Interviewer: What chemical problem does this site on the bacterial Ycf40 protein pose for a binder?

Designer: It mixes nonpolar side chains with charged ones across strands, loops and a little helix. A binder has to cover greasy surface while compensating any polar group it takes away from water.

Interviewer: The target sequence is: MVETVRVNGEERTFAPGTTVSAMLAQLALEPRLLVIERNGDILHRQDWEQTTVAPGDRFEIVTVVGGG

The starting 90-residue minibinder is: DLIDLTKASPENRANSEKLLQRILRMLKKHGVSEELRNELTENFERMLEGTASVGEMKRFIERVGKESADGKRIATAFLEVMMSGHESLQ

Predicted starting complex, target first:
């Protein structure tokens, strides 16, 4: 079973219960250097470990360093 | 205190410019005026030149907040990332 979300305009799938922090790790992104918008709102970094991805979520993720 | 990105690699500078463009789009979406969005671009250029003041950025962010509480949160997140990027480049 997977959760289908959109990241930077592209569909991606994650296991149910995947946190935003885990999503970033799976995408190989450095969390300290990111800005994340979820569904039109800024998702603050102190909330990333307690926020799970949900079906239909739309993320905009921007990084300052390479790999993004 | 200054935000100094003069030692950033070309790749990091390009990524910072991409971040700025996303931040500008987010600010526009949340109702921040073109005047303040243009001013943010000018502040970013000062960061690249090593002349951007943290204090001036914080005062700028307060002015953004008078137009949009969400805009203030977005601009604050941008400042925090730029300050963290500065430390990572050291």
């Amino acid at each position: 079973m997977v959760e289908t979300v959109r990241v930077n305009g592209e569909e991606r799938t994650f296991a149910p219960g995947t946190t935003v922090s885990a999503m970033l790790a799976q995408l190989a992104l450095e969390p300290r250097l990111l800005v994340i918008e979820r569904n039109g709102d800024i998702l603050h970094r102190q909330d990333w470990e307690q926020t799970t991805v949900a079906p239909g979520d739309r993320f905009e993720i921007v990084t300052v360093v390479g790999g993004g | 205190d200054l935000i100094d990105l003069t030692k950033a690699s070309p790749e990091n500078r390009a990524n910072s410019e991409k971040l700025l463009q996303r931040i500008l789009r987010m600010l526009k979406k949340h109702g921040v005026s073109e005047e303040l969005r243009n001013e943010l671009t000018e502040n970013f250029e000062r960061m690249l030149e090593g002349t951007a003041s943290v204090g001036e950025m914080k005062r700028f962010i307060e002015r953004v907040g008078k137009e949009s509480a969400d805009g203030k949160r977005i601009a604050t997140a941008f400042l925090e990332v730029m300050m963290s990027g500065h430390e990572s480049l050291q």

What kind of evidence do we have?

Designer: All structures and changes in binding here are computed, and none is confirmed by experiment. Each design is compared with the reference, meaning the best design so far.

Interviewer: What does L19Y, in the binder's helix 1, do to predicted binding?

Designer: Decline. Neither the leucine nor the tyrosine version can be placed reliably on the target, so contacts cannot explain it. The start remains the reference.

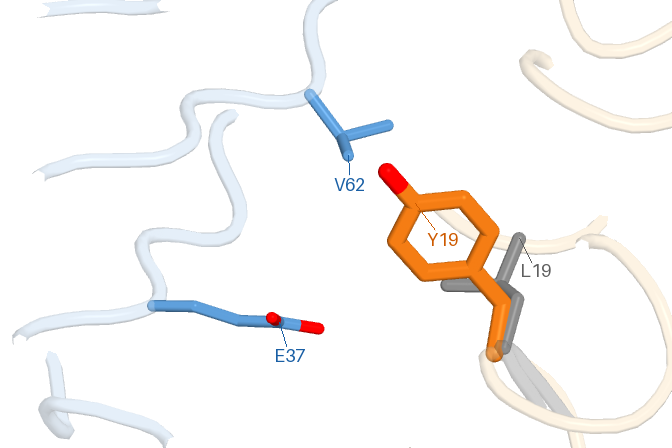
L19Y near target Glu37 and Val62, with the old binder overlaid on the new pose, the old side chain gray, the new orange and target residues blue. The close-ups each come from a single predicted structure, whose polar contacts are dashed; only those that persist from model to model count as bonds in the text.

Interviewer: Briefly, how does M26H+S84A change binding?

Designer: It boosts predicted binding greatly, and the binder now has a well-defined pose. On helix 1, His26 hydrogen-bonds to target Glu37 and rests against Asp41 and Ile42. On helix 4, Ala84 meets target Arg32. The substitutions share the credit, and both enter the new reference.

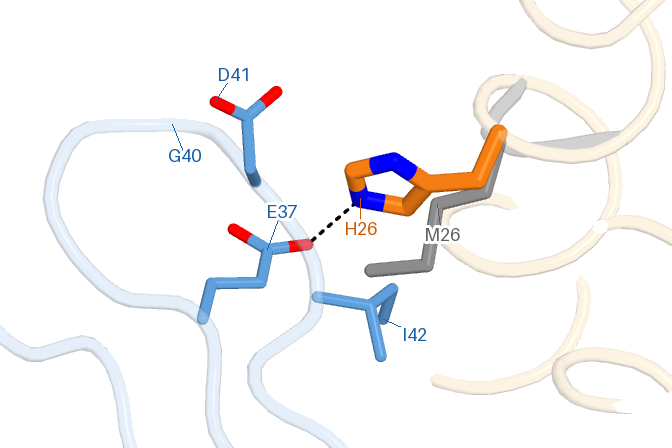
M26H beside target Glu37, Gly40, Asp41 and Ile42, with the old binder overlaid on the new pose.

Interviewer: Does R22W+K29Y compromise binding?

Designer: Yes, severely, in the prediction. Helix 1 loses its salt bridges from Arg22 to target Glu37 and from Lys29 to target Asp41. Trp22 lies against target Glu37, Glu60 and Val62, while Tyr29 finds no lasting partner. Lost charge pairing or added bulk could be responsible. Neither substitution is kept.

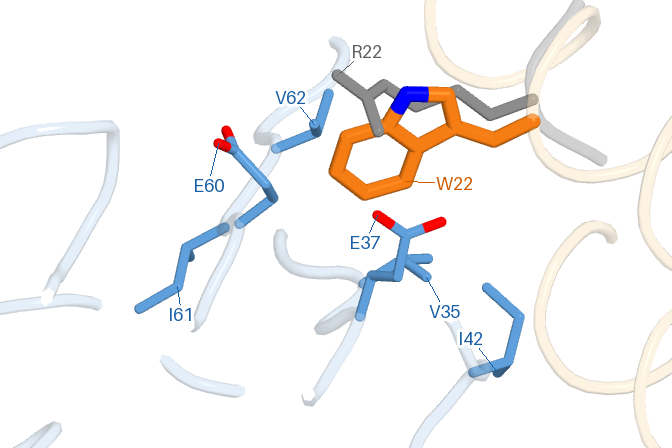
R22W among target Val35, Glu37, Ile42, Glu60 and Val62.

Interviewer: Is N12I+A77V predicted to strengthen or weaken binding?

Designer: To weaken it, so the reference stands. Binder Asn12 touches target Val65 and hydrogen-bonds to the Gly66 backbone; isoleucine cannot make that bond and meets Val64 instead. On helix 4, Val77 presses on target Val35, which alanine only grazes, and nearby contacts rearrange. Either substitution could carry the cost.

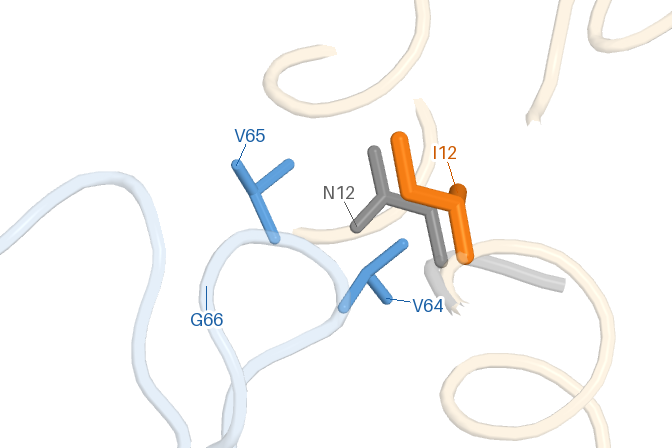
N12I beside target Val64, Val65 and Gly66.

Interviewer: In what direction, if any, would R73Q move binding?

Designer: It is expected to stay put. Arginine and glutamine at this helix 4 position both lean on target His44, suggesting that the contact needs no positive charge. The reference keeps Arg73.

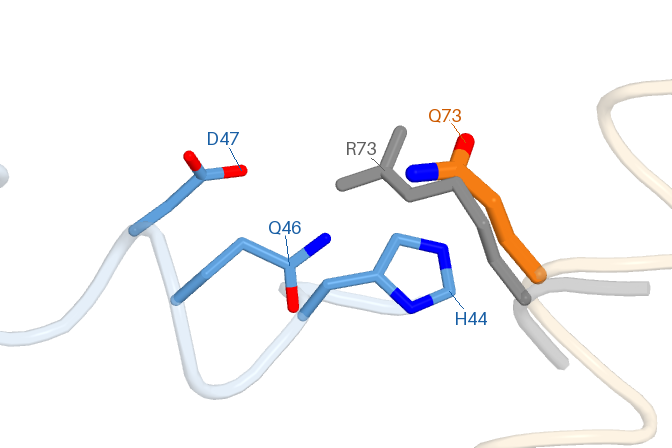
R73Q near target His44, Gln46 and Asp47.

Interviewer: How would you sum up I74L?

Designer: A steep predicted decline. Ile74, on helix 4, only brushes target Ile42 and His44, whereas leucine sits firmly against both. Its different branching may crowd them, although the contacts alone do not explain so large a loss. Ile74 stays.

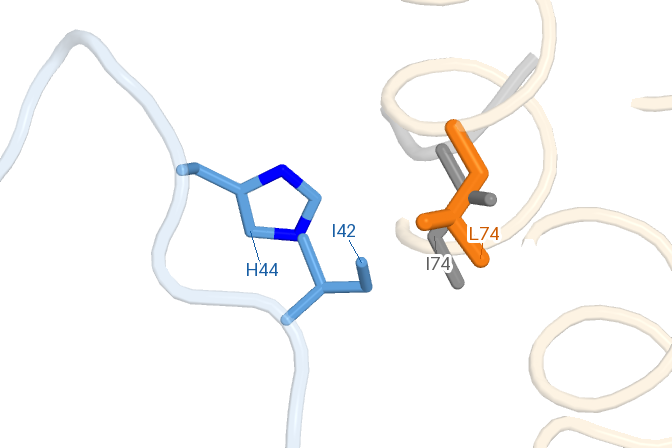
I74L beside target Ile42 and His44.

Interviewer: What does H26N do?

Designer: It erodes modelled binding. Binder Asn26 keeps the hydrogen bond to target Glu37 and adds one to the Ile42 backbone, but loses histidine's packing against Glu37 and Asp41. The ring's fit may matter more than an extra hydrogen bond, and His26 is retained.

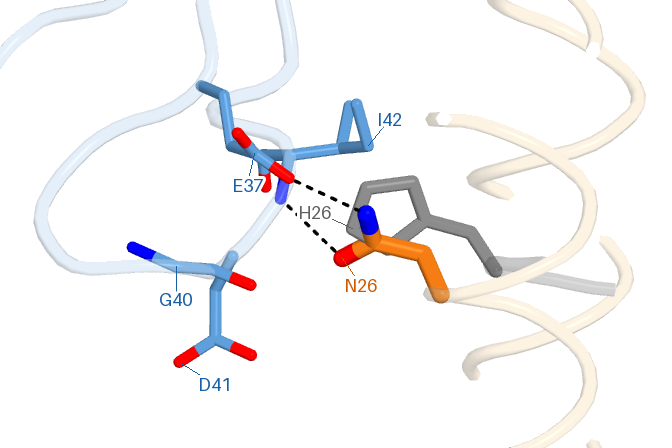
H26N with target Glu37, Gly40, Asp41 and Ile42.

Interviewer: Does S16G compromise binding relative to the reference?

Designer: No, it is predicted to match it. Glycine gives up most of this helix 1 serine's contact with target Val64, while binder Asn12 shifts onto that valine, perhaps compensating. The reference is unchanged.

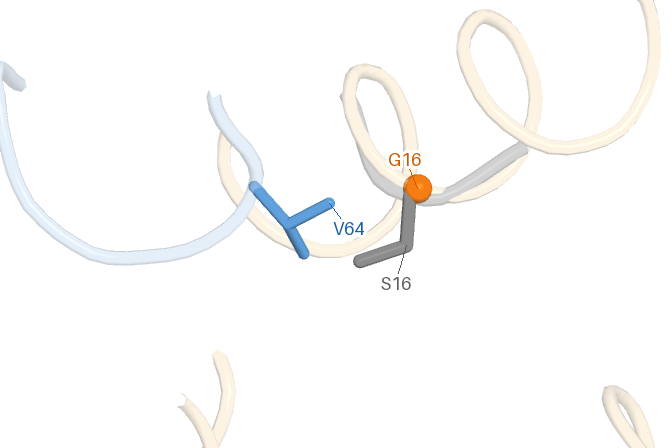
S16G next to target Val64.

Interviewer: Should R73K strengthen or weaken binding?

Designer: Neither; predicted binding stays about the same. Lysine lies against target His44 as arginine and glutamine do, so several long, flexible side chains seem to serve. The binder keeps Arg73.

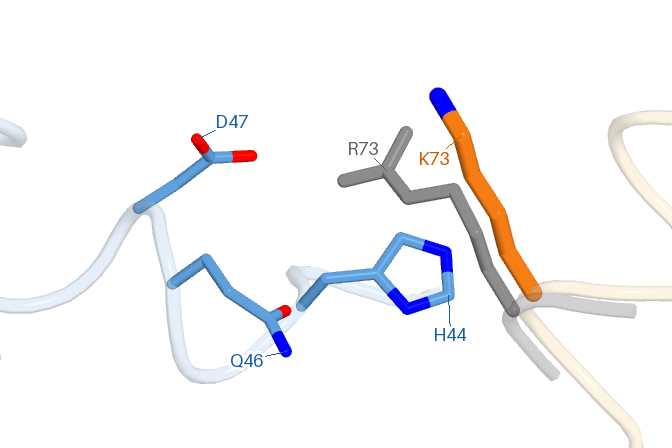
R73K near target His44, Gln46 and Asp47.

Interviewer: Which way, if any, does D70E move binding?

Designer: Upward, by prediction. Asp70, on helix 4, has no stable contact with the target, but Glu70 hydrogen-bonds to target His44. The charge is the same, so the extra methylene probably supplies the reach. This design becomes the reference.

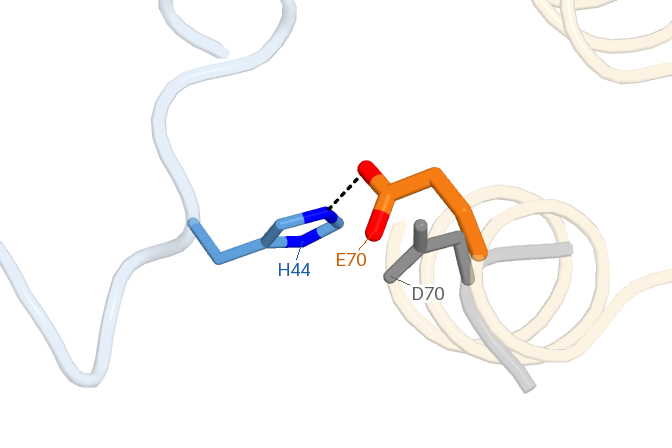
D70E beside target His44.

Interviewer: What is the short verdict on A77I?

Designer: A large computed decline. Binder Ala77 skims target Val35, while isoleucine pushes against both Val35 and His44. Valine here also belongs to a lower-ranked design, so I infer that there is little room for a branched side chain. Alanine stays.

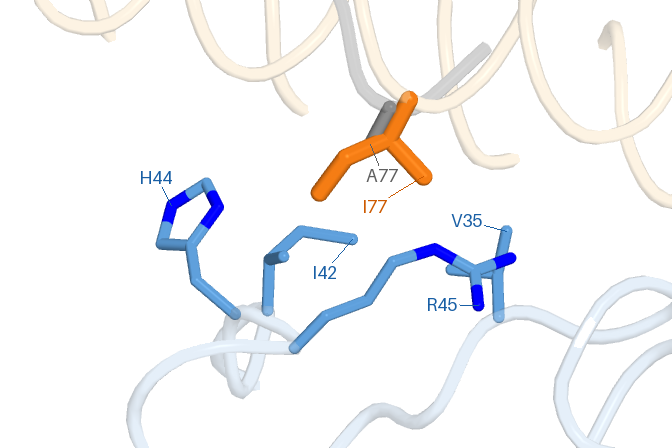
A77I among target Val35, Ile42, His44 and Arg45.

Interviewer: How does L19Y+E87P change binding?

Designer: It sharply erodes predicted binding and is set aside. Binder Leu19 nestles among target Val35, Val62 and Val64, and tyrosine loses Val62. Pro87 removes the salt bridge from binder Glu87 to target Arg32 and may distort the end of helix 4. Binder Val81 also lets go of target Leu33 and Leu34. The substitutions' effects cannot be separated here.

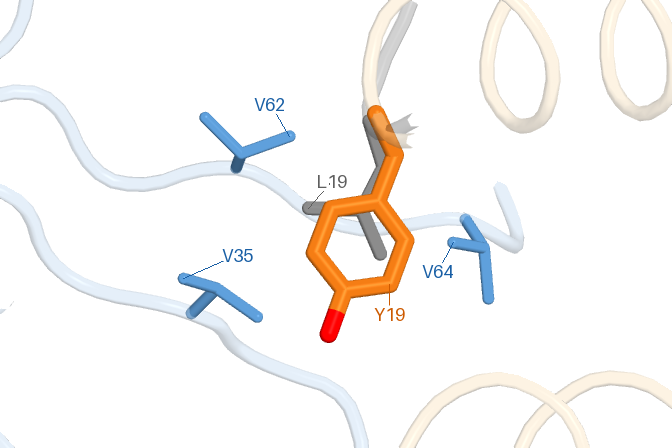
L19Y among target Val35, Val62 and Val64.

Interviewer: Does K29Y alone compromise binding?

Designer: No, its computed binding matches the reference, which keeps Lys29. The salt bridge to target Asp41 disappears with no replacement, so it seems dispensable. That points toward tryptophan as the main problem in R22W+K29Y, although that design has an earlier reference.

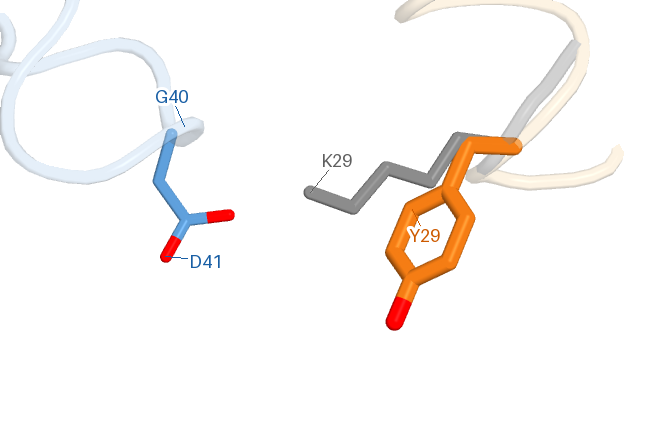
K29Y near target Gly40 and Asp41.

Interviewer: Is R22K+H26Y expected to strengthen or weaken binding?

Designer: To weaken it greatly, so neither is carried forward. Binder Lys22 preserves arginine's contacts, including the salt bridge to target Glu37. Binder Tyr26 keeps histidine's and adds packing and a backbone hydrogen bond at target Gly40. The contacts do not explain the loss; the larger ring may fit poorly, but lysine cannot be cleared.

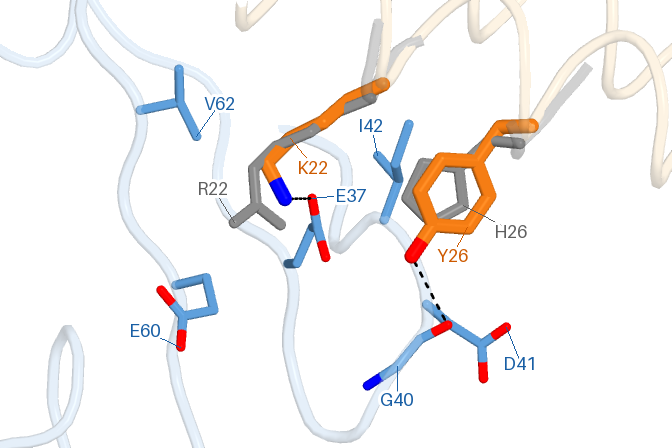
R22K+H26Y with target Glu37, Gly40, Asp41, Ile42, Glu60 and Val62.

Interviewer: In what direction, if any, would E80D+G85A move binding?

Designer: In none, according to the prediction. On helix 4, the shorter Asp80 loses glutamate's salt bridge to target Arg45, while Ala85 settles against target Val64, which glycine hardly reaches. A loss and a gain may cancel, or both may be small. The reference holds.

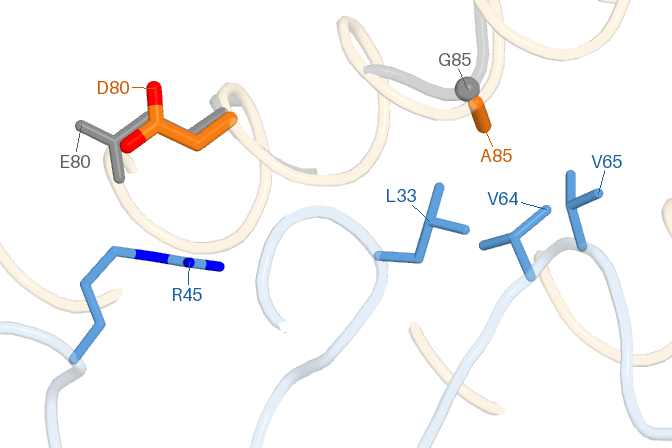
E80D+G85A with target Leu33, Arg45, Val64 and Val65.

Interviewer: In brief, what is the consequence of L19D+A77I?

Designer: A large predicted decline, with no reliable pose left. Aspartate would put a charge among the target valines that binder Leu19 covers, which is usually costly. But A77I is already very unfavorable alone, so aspartate's share is uncertain. Both are dropped.

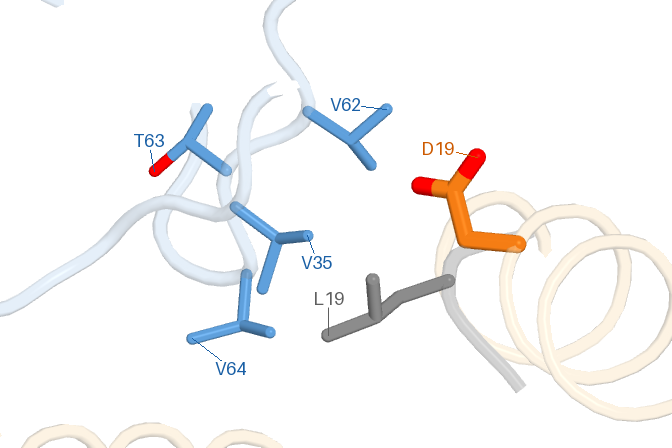
L19D near target Val35, Val62, Thr63 and Val64, with the variant overlaid on the earlier design's pose.

Interviewer: What does E11S+S16I do to binding?

Designer: It leaves modelled binding as is. On helix 1, Glu11 touches target Gly66 and hydrogen-bonds to the Gly67 backbone, whereas serine merely grazes Gly68. Binder Ile16 makes fuller contact with target Val64 than serine does, possibly offsetting that loss. Neither is adopted.

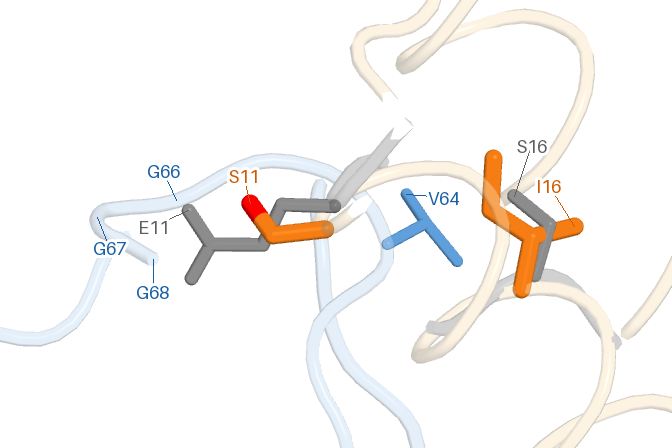
E11S+S16I along target Val64, Gly66, Gly67 and Gly68.

Interviewer: Does R22I compromise binding?

Designer: No, it is predicted to equal the reference, which keeps Arg22. Isoleucine loses the salt bridge but still covers target Glu37 and Val62, and binder Lys18 now reaches Val62 too. Fit may count for more than charge here, with tryptophan perhaps too bulky.

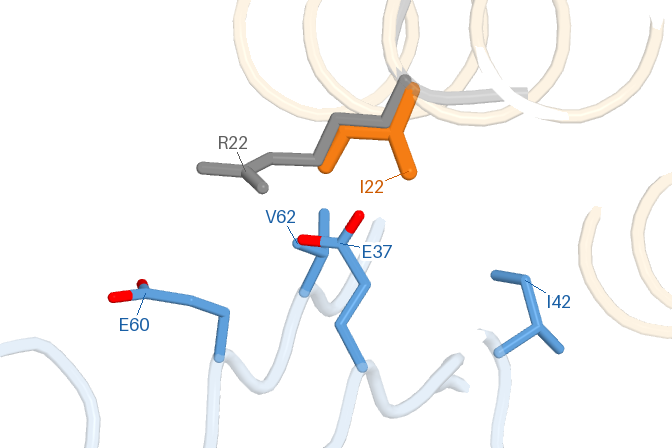
R22I among target Glu37, Ile42, Glu60 and Val62.

Interviewer: Is G85L predicted to strengthen or weaken binding?

Designer: To strengthen it. Binder Gly85 only skims target Leu33, Val64 and Val65, while leucine rests squarely on Val64. Binder Met82 leaves that valine, and binder Arg73 regains contact with target His44. Leucine probably buries more nonpolar surface and may steady helix 4. This design becomes the reference.

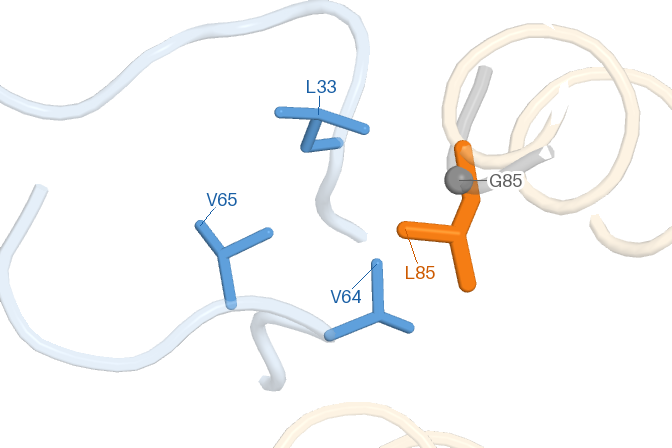
G85L beside target Leu33, Val64 and Val65.

Interviewer: Which design ranks best overall?

Designer: The one carrying M26H+D70E+S84A+G85L, which has a confidently modelled interface and is predicted to bind far better than the start.

Its sequence is: DLIDLTKASPENRANSEKLLQRILRHLKKHGVSEELRNELTENFERMLEGTASVGEMKRFIERVGKESAEGKRIATAFLEVMMALHESLQ

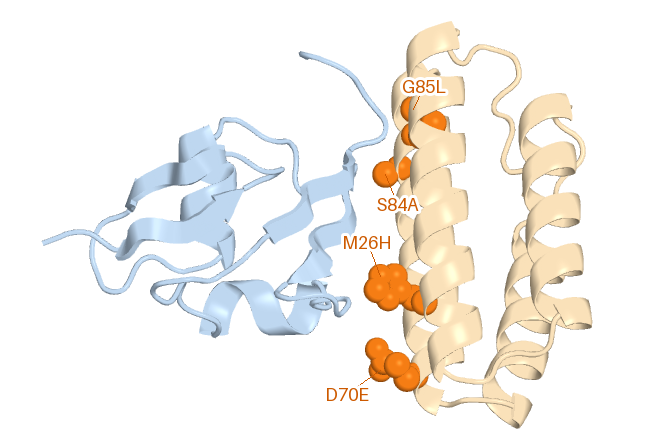
The whole final complex, with the target pale blue, the binder pale orange and side chains that differ from the start as orange spheres.

Interviewer: So what does this target want from a binder?

Designer: The predictions favor an aliphatic core presented by helices 1 and 4. Binder Leu19 covers target Val35, Val62 and Val64, binder Val81 covers target Leu33, Leu34 and Val64, and a leucine at binder position 85 adds to the cover on Val64.

Around that core, they favor polar side chains of suitable shape and reach: histidine at binder position 26 for target Glu37, and glutamate at 70 for target His44. Binder Ala84 sits against target Arg32, though its own contribution is unresolved. Binder Arg22, Lys29, Glu80 and Glu87 pair with target Glu37, Asp41, Arg45 and Arg32 respectively, but the bridges from 22 and 29 can each go at little predicted cost. Binder positions 16 and 73 also tolerate change.

The predictions disfavor replacing the binder's Ala77 with a branched residue, Ile74 with leucine, or His26 with asparagine. Tyrosine at 19 also fares poorly. Aspartate at 19, tryptophan at 22, tyrosine at 26 and proline at 87 are suspect, though seen only in paired substitutions. Added contact appears to help only where there is room for it.